Side-chain preferences of a minibinder against a Chloroflexota HTH luxR-type domain-containing protein

The surface covered by the binder is a stretch of helices and loops, largely nonpolar with scattered polar groups, on an HTH luxR-type domain-containing protein from a Chloroflexota bacterium.

The target sequence, possibly a single domain of that protein, is: MAAQIAGNDEWLTTVEARAQHNLSLAAGLFSTTMARVGLALIAVQRDDAASAQEQYNALAPVPGIMVFYIGTDQVLGLLSITLGRLDQAVAHFEDSREFCRKAGFQPNLAWTCYDYAGALSQRNGPGDRDRATALLDESLTIATELGMRPLMERVAARQQDLASQPATPATYPDGLTQREVEVLQLVALGKNNREIAEELVISLRTVAHHVTSILSKTGSANRTEAAAYAARQGLVSW

The starting binder, 81 residues in three helices, is: MSEKDITQQEFAIVSFAYFLKVLDKAIEKGMSDEEIEKALEKHFEKMEKLMEEFFKSYDPKAVELQRKATKEYLEKLKKLQ

Predicted structure:
């Protein structure tokens, strides 16, 4: 067992070196893309951020395709996890999930949902626990129907880990989520939606949705009343 | 290696390693890019057989859907060249 792990690392080093050499010689998009996906998966397995960044840059502009029985959107999501870019990972996994569902690629959909839930569990932001739970349920349903034993075992383990993980505290009044509180705090500081989007690294449309939800949940007619609400509830950071 | 315990990522890496062996041999023989891609396509037909062996527990429909998806996108990738 230990020899199998050690042999895998030495084998992966040899395979990686060979792939780099072949990239220096290969000219076709087909051969280059194949090598890049392989190198990406090795970088993911080894937690190699430097190689992950290189492979991400090379693969990001390539159209959604399937290589070595895994989709490039899923690979980009995995690379994003290795790079510590969990919002980017979630976006790529959602793209992969939508693609697999539309195309009817059920085994890939099940694995994508599993990885997607992993990214959400690691990010552990507002709503992530509930979405991860739903994705693991989707993965398990497909995996059970198709007899995908290795995935079924991994889903069960992740479901157990997620259940034991502290949820993002629901300590906020009026059903405000953690993300909504983060947005509300910036509103109370006088930030506009563009500034909030830049600081939280989200779209203007997403910020607008959060503000609308905040106004509804807090019974505020406008941003000024929401800011006053935040002050009354002790949500403004000192 | 147990075929029943192999994950998607592990199978993809194994498939990649076999792909490299074919590519290495083709480059050593001085094959053109077109010849290399034809050799790799033949190798993927072999990998379909290995997929059936490694994923015996899967419903046969799932294996067939995976096979069709891979073949379809290999054809699309060739057209982008």
């Amino acid at each position: 067992m230990a020899a199998q792990i050690a042999g895998n690392d030495e084998w992966l080093t040899t395979v990686e070196a060979r792939a780099q050499h072949n990239l220096s010689l290969a000219a076709g998009l087909f051969s280059t893309t194949m090598a890049r996906v392989g190198l990406a998966l090795i970088a993911v397995q080894r937690d190699d951020a430097a190689s992950a960044q290189e492979q991400y840059n090379a693969l990001a502009p390539v159209p959604g395709i399937m290589v070595f029985y895994i989709g490039t959107d899923q690979v980009l999501g995995l690379l994003s996890i290795t790079l510590g870019r969990l919002d980017q990972a979630v976006a790529h996994f959602e793209d992969s999930r939508e693609f697999c569902r539309k195309a009817g690629f059920q085994p890939n959909l099940a694995w994508t949902c599993y990885d997607y839930a992993g990214a959400l569990s690691q990010r552990n932001g507002p709503g992530d626990r509930d979405r991860a739970t739903a994705l693991l349920d989707e993965s398990l349903t497909i995996a059970t129907e198709l007899g995908m034993r290795p995935l079924m075992e991994r889903v069960a383990a992740r479901q157990q880990d997620l259940a034991s993980q502290p949820a993002t505290p629901a300590t906020y009044p009026d059903g405000l989520t953690q993300r909504e509180v983060e947005v509300l705090q910036l509103v109370a500081l006088g930030k506009n939606n563009r500034e909030i989007a830049e600081e939280l690294v989200i779209s203007l449309r997403t910020v607008a949705h959060h503000v609308t939800s905040i106004l509804s949940k807090t019974g505020s007619a406008n941003r000024t009343e929401a800011a006053a609400y935040a002050a009354r509830q002790g949500l403004v950071s000192w | 290696m147990s075929e029943k315990d192999i994950t998607q990522q592990e199978f993809a890496i194994v498939s990649f390693a076999y792909f490299l062996k074919v590519l290495d041999k083709a480059i050593e023989k001085g094959m053109s890019d077109e010849e290399i891609e034809k050799a790799l396509e033949k190798h993927f037909e072999k990998m379909e057989k290995l997929m059936e062996e490694f994923f015996k527990s899967y419903d046969p429909k799932a294996v067939e859907l995976q096979r069709k998806a891979t073949k379809e996108y290999l054809e699309k990738l060739k057209k982008l060249q």

Binder helix 1 runs across target W11, V15 and F68, helix 2 meets target Y69, and helix 3 lies against target M66 and F105. Every structure and binding effect described here is computed rather than measured. Each trial alters the baseline, meaning the best design so far.

Together, D33N, E72Y and Y73M are predicted to help binding, and all are carried forward. In helix 3, the glutamate at 72 only grazes target F105, whereas tyrosine rests against both F99 and F105, a plausible aromatic match. Methionine at 73 keeps target M66 and trades I65 and F105 for V67. N33, in helix 2, makes no lasting contact. The individual contributions cannot be separated.

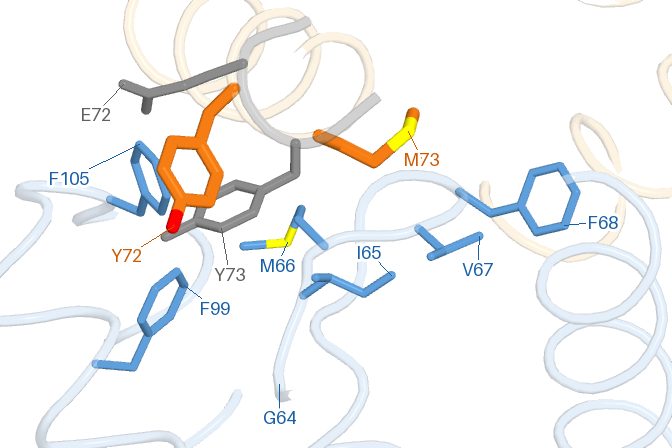
Y73M and E72Y beside target M66, V67, F99 and F105, with old side chains gray, new ones orange and target residues blue. Dashes in these pictures mark polar contacts in a single prediction; only those that persist from model to model count as bonds in the text.

Modelled engagement of the target wanes sharply with F16L and Y58F. The helix 1 leucine keeps target F68 but exchanges V15, A19, A35 and G38 for M34 and V37, suggesting that it cannot span the same space as the ring. Binder loop residue 58 shifts from target M148 to P150.

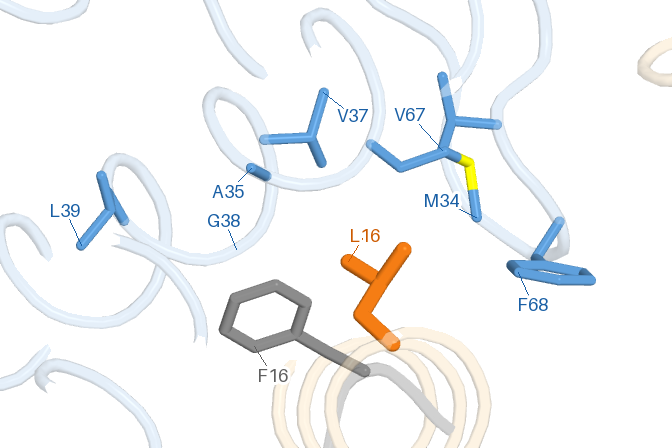
F16L with target M34, A35, V37, G38 and F68.

Versus the baseline, A62F is predicted to bind better, and it is retained. The helix 3 alanine reaches only target L146, while phenylalanine adds P107 and M148, probably filling a nonpolar hollow that a methyl group leaves open.

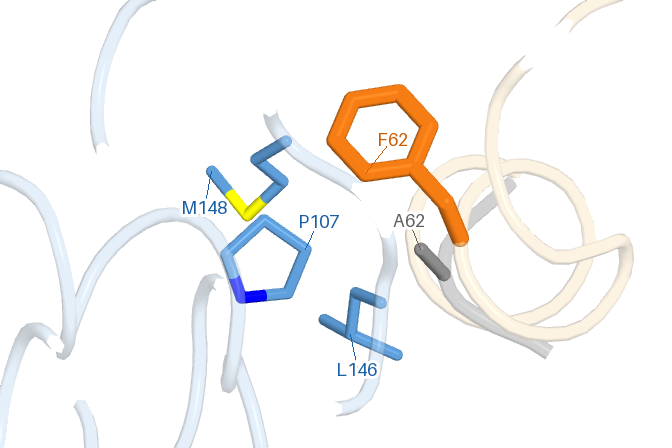
A62F with target P107, L146 and M148.

The E37D and A69I replacements help computed binding and join the baseline. Isoleucine in helix 3 adds target M66 to the alanine's contacts with Y69 and F105, and binder Q81 gains hydrogen bonds to target S31. Residue 37, in helix 2, has no stable contact in either form, so fuller packing at 69 is the likelier, though unproven, cause.

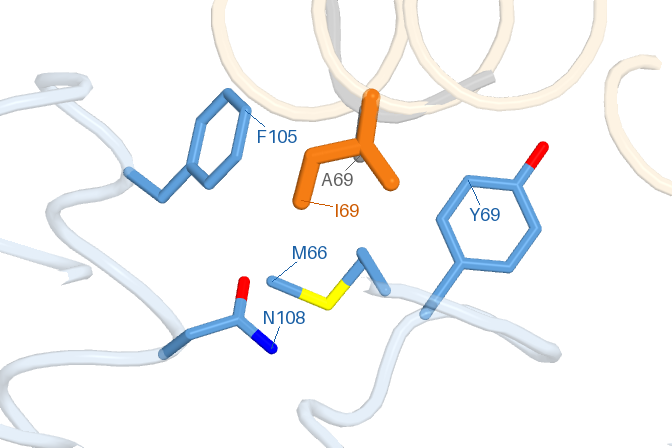
A69I with target M66, Y69 and F105.

Predicted engagement falls steeply with F44R. The helix 2 phenylalanine lies against target F30 and M34, and arginine holds neither. A charged side chain appears poorly suited to this greasy patch.

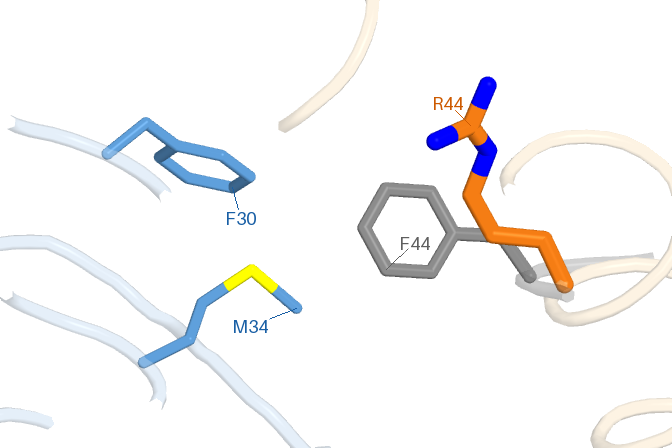
F44R with target F30 and M34.

Against the baseline, E10L with L65F is expected to bind about equally well. Leucine in helix 1 settles on target A2, where glutamate merely brushes I5 and A6. In helix 3, phenylalanine keeps target P107 and L146 and adds Q106. The extra contact brings no evident benefit.

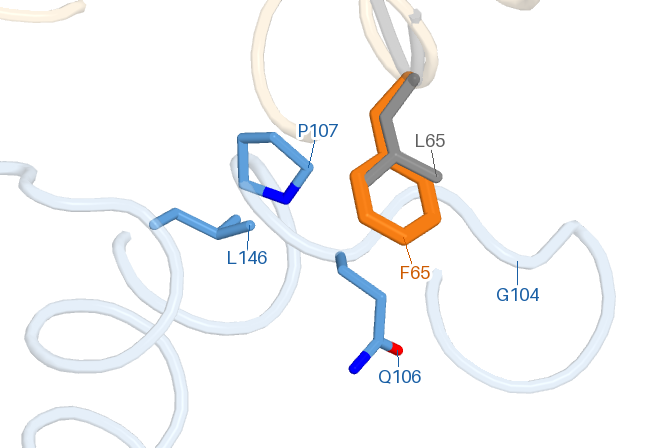
L65F with target Q106, P107 and L146.

The K4R replacement is neutral for predicted binding. This loop lysine has no settled partner, and arginine, with the same charge, only skims target A6.

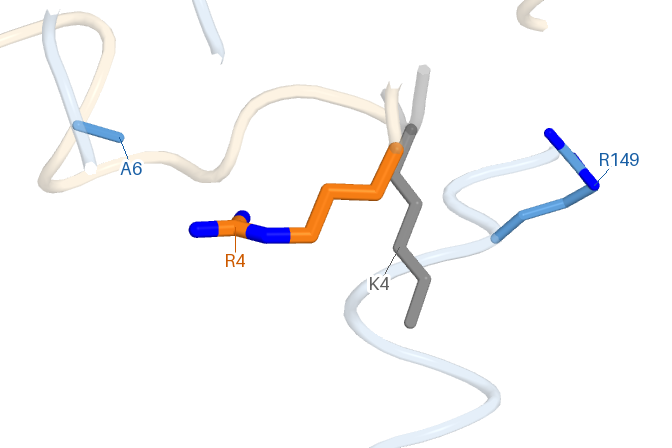
K4R with target A6 and R149.

Computed engagement weakens greatly with Y72E, M73F and L80K, all in helix 3. Glutamate keeps target F105 but gives up I65, M66 and F99, and lysine loses the leucine's hold on target F30 and I65. Phenylalanine at 73 trades target V67 and Y69 for F30. Placing charges against nonpolar surface is a likely cost.

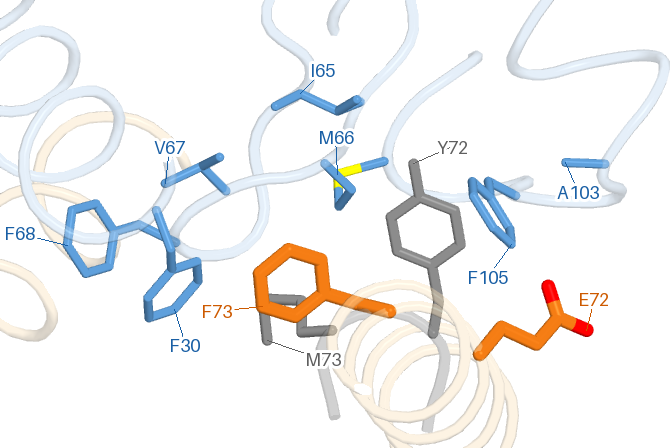
M73F and Y72E with target F30, I65, M66 and F105.

Compared with the baseline, D5L with Q8K is predicted to bind worse. The loop leucine stays beside target R149 but cannot form the aspartate's salt bridge. In helix 1, lysine swaps the glutamine's hydrogen bond to target Q74 for bonds to N108 and the Y69 backbone. The new polar pairings apparently do not make up for the old.

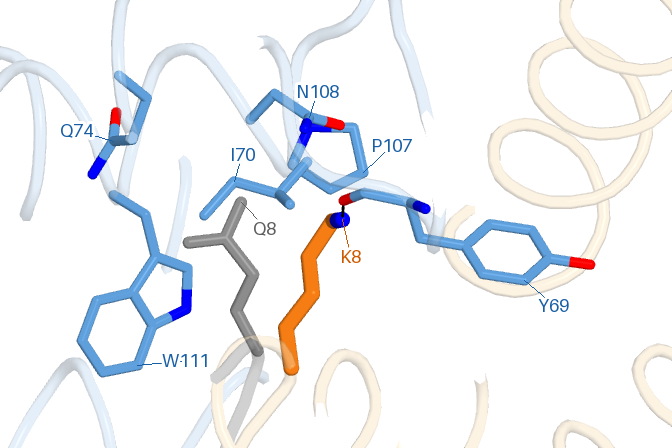
Q8K with target Y69, Q74, N108 and W111.

The K21D replacement leaves modelled binding about the same. In helix 1, a lysine that hardly meets target R18 becomes an aspartate that forms a salt bridge with it. The cost of shedding water may offset the attraction.

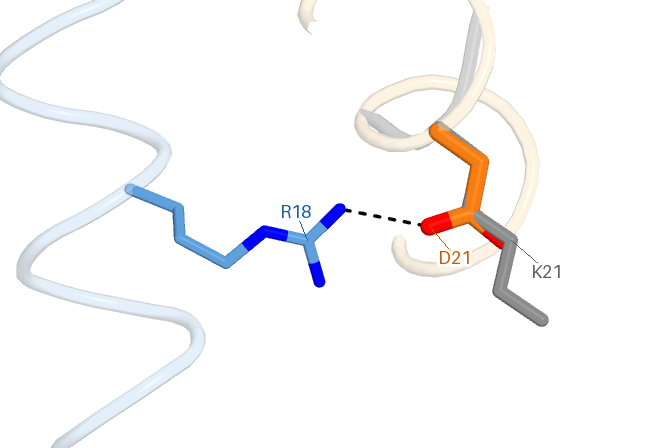
K21D with target R18.

Engagement is predicted to wane with F19L and Y58H. The helix 1 leucine retains target F68 and finds F30, but loses S31, M34 and A35. The loop histidine leaves the tyrosine's site on target G147, M148 and P150. Either loss of aromatic packing could be responsible.

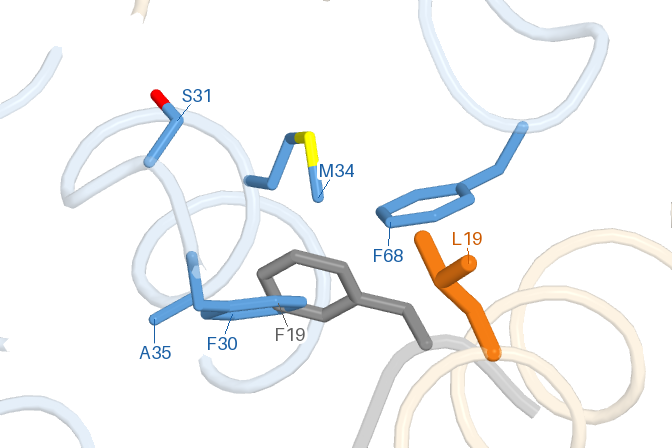
F19L with target F30, S31, M34, A35 and F68.

Relative to the baseline, the variant carrying T70M, Y72S and L77V in helix 3 is computed to bind far worse. Serine keeps only a faint touch on target F105, where tyrosine also covers I65, M66 and F99. Methionine contacts target Y69 without the threonine's hydrogen bond, and valine still meets target F30. The missing ring and hydrogen bond are both plausible causes.

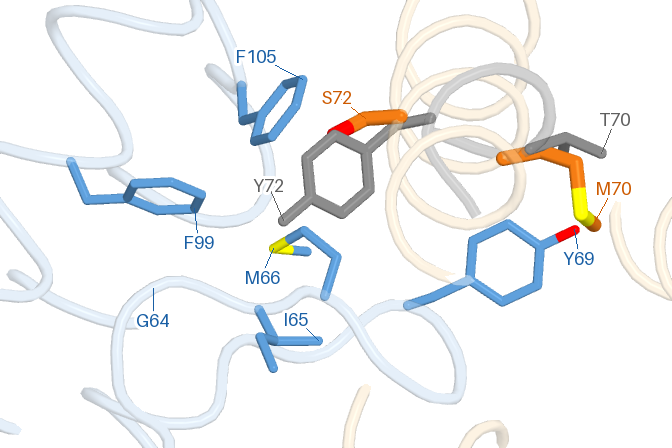
Y72S and T70M with target I65, M66, Y69, F99 and F105.

Combining L40T, Y58I and I69Y severely hurts predicted binding. The new tyrosine loses the isoleucine's contacts with target M66, Y69 and F105, perhaps because it is too bulky. Binder residue 58 also disengages, and neighbouring D59 loses its backbone hydrogen bond to target L146. In helix 2, residue 40 moves from grazing target S31 to resting on F30 and M34. The pattern suggests that the binder has shifted.

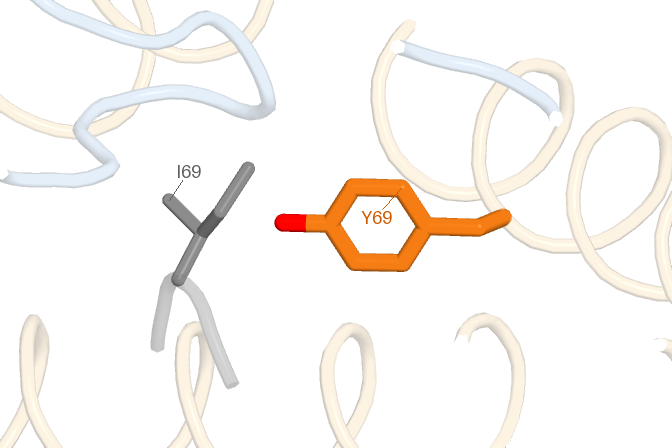
I69Y, with the old binder superimposed on the new pose.

Modelled engagement persists essentially unchanged with I27T. Both side chains touch target L25 from helix 1, so the smaller, more polar threonine seems sufficient.

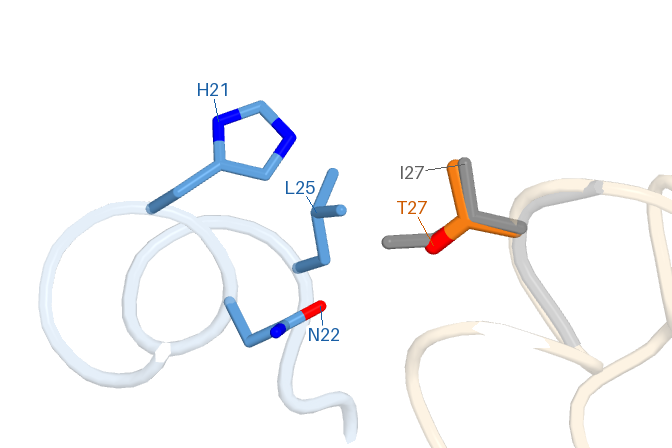
I27T with target H21, N22 and L25.

Versus the baseline, Q8R with Q66N and I69M is expected to bind worse. Arginine, like lysine earlier, abandons target Q74 for N108 and the Y69 backbone. In helix 3, the shorter asparagine scarcely reaches target Y69 and P107, on which glutamine rests. Methionine keeps the isoleucine's partners and adds target N108, which points tentatively to binder positions 8 and 66.

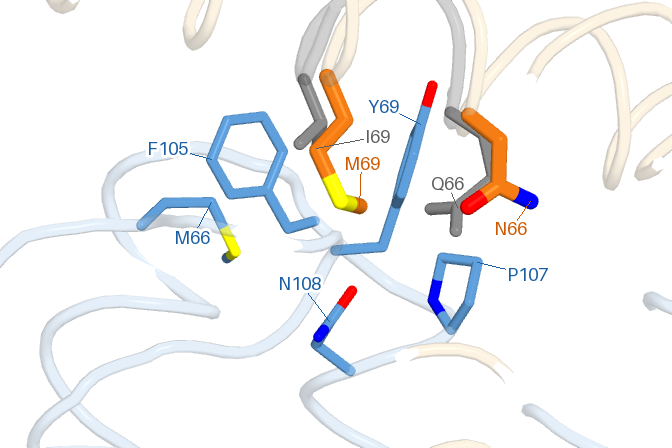
I69M and Q66N with target M66, Y69, F105, P107 and N108.

The E10D and F54I pair is neutral for computed binding. Binder residue 10 remains at the fringe near target A6, and residue 54, in helix 2, has no persistent contact before or after. Binder Q8 loses its hydrogen bond to target Q74, so that bond alone probably does not explain the earlier setbacks involving position 8.

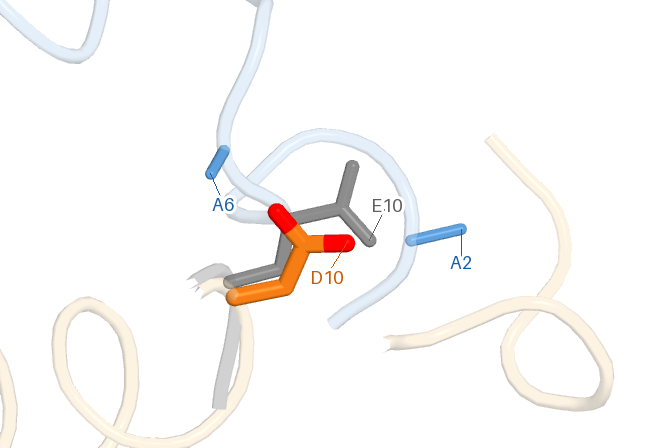
E10D with target A2 and A6.

Predicted engagement drops heavily with F62A, L65K and Q66F. Alanine surrenders target P107 and M148, undoing an earlier gain, which probably accounts for part of the decline. Lysine preserves the leucine's contacts with target P107 and L146, while phenylalanine at 66 keeps target P107 but loses Y69.

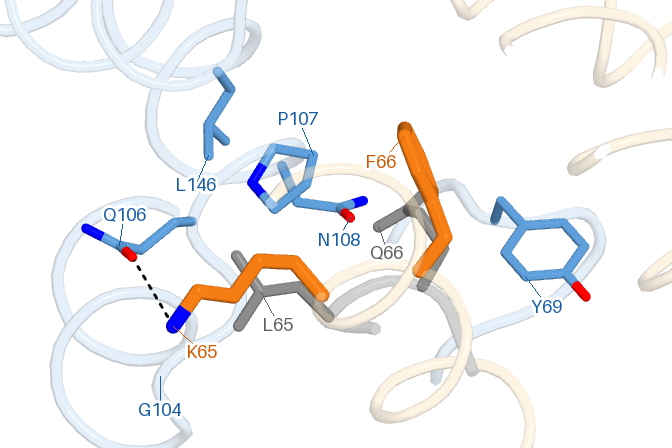
L65K and Q66F with target Y69, P107 and L146.

The best design overall carries D33N, E37D, A62F, A69I, E72Y and Y73M, and is predicted to bind far better than the start, with a confidently modelled interface.

Its sequence is: MSEKDITQQEFAIVSFAYFLKVLDKAIEKGMSNEEIDKALEKHFEKMEKLMEEFFKSYDPKFVELQRKITKYMLEKLKKLQ

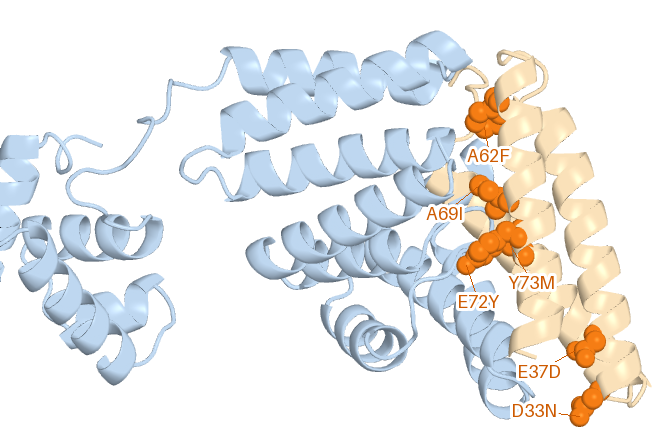
The whole final complex, with the target pale blue, the binder pale orange and side chains that differ from the start as orange spheres.

The predictions favor a binder whose helix 3 fills out the target's nonpolar surface. The clearest case is phenylalanine at 62, against target P107, L146 and M148. Isoleucine at 69, tyrosine at 72 and methionine at 73 suit the region around target M66 and F105, although their support comes from combined replacements. Elsewhere on the binder, F44 is favored against target F30 and M34, and grouped trials argue for keeping the rings of F16, F19 and Y58, along with polar D5, Q8, Q66 and T70.

The predictions disfavor charge at binder position 44 and, less certainly, at 8, 72 and 80, as well as smaller substitutes for the aromatic anchors and bulky rings at 66 or 69. Binder positions 4, 10, 21, 27, 54 and 65 tolerate some variation, and an added salt bridge or contact there yields no computed gain. What this target appears to reward is nonpolar side chains sized to fit its hydrophobic patches.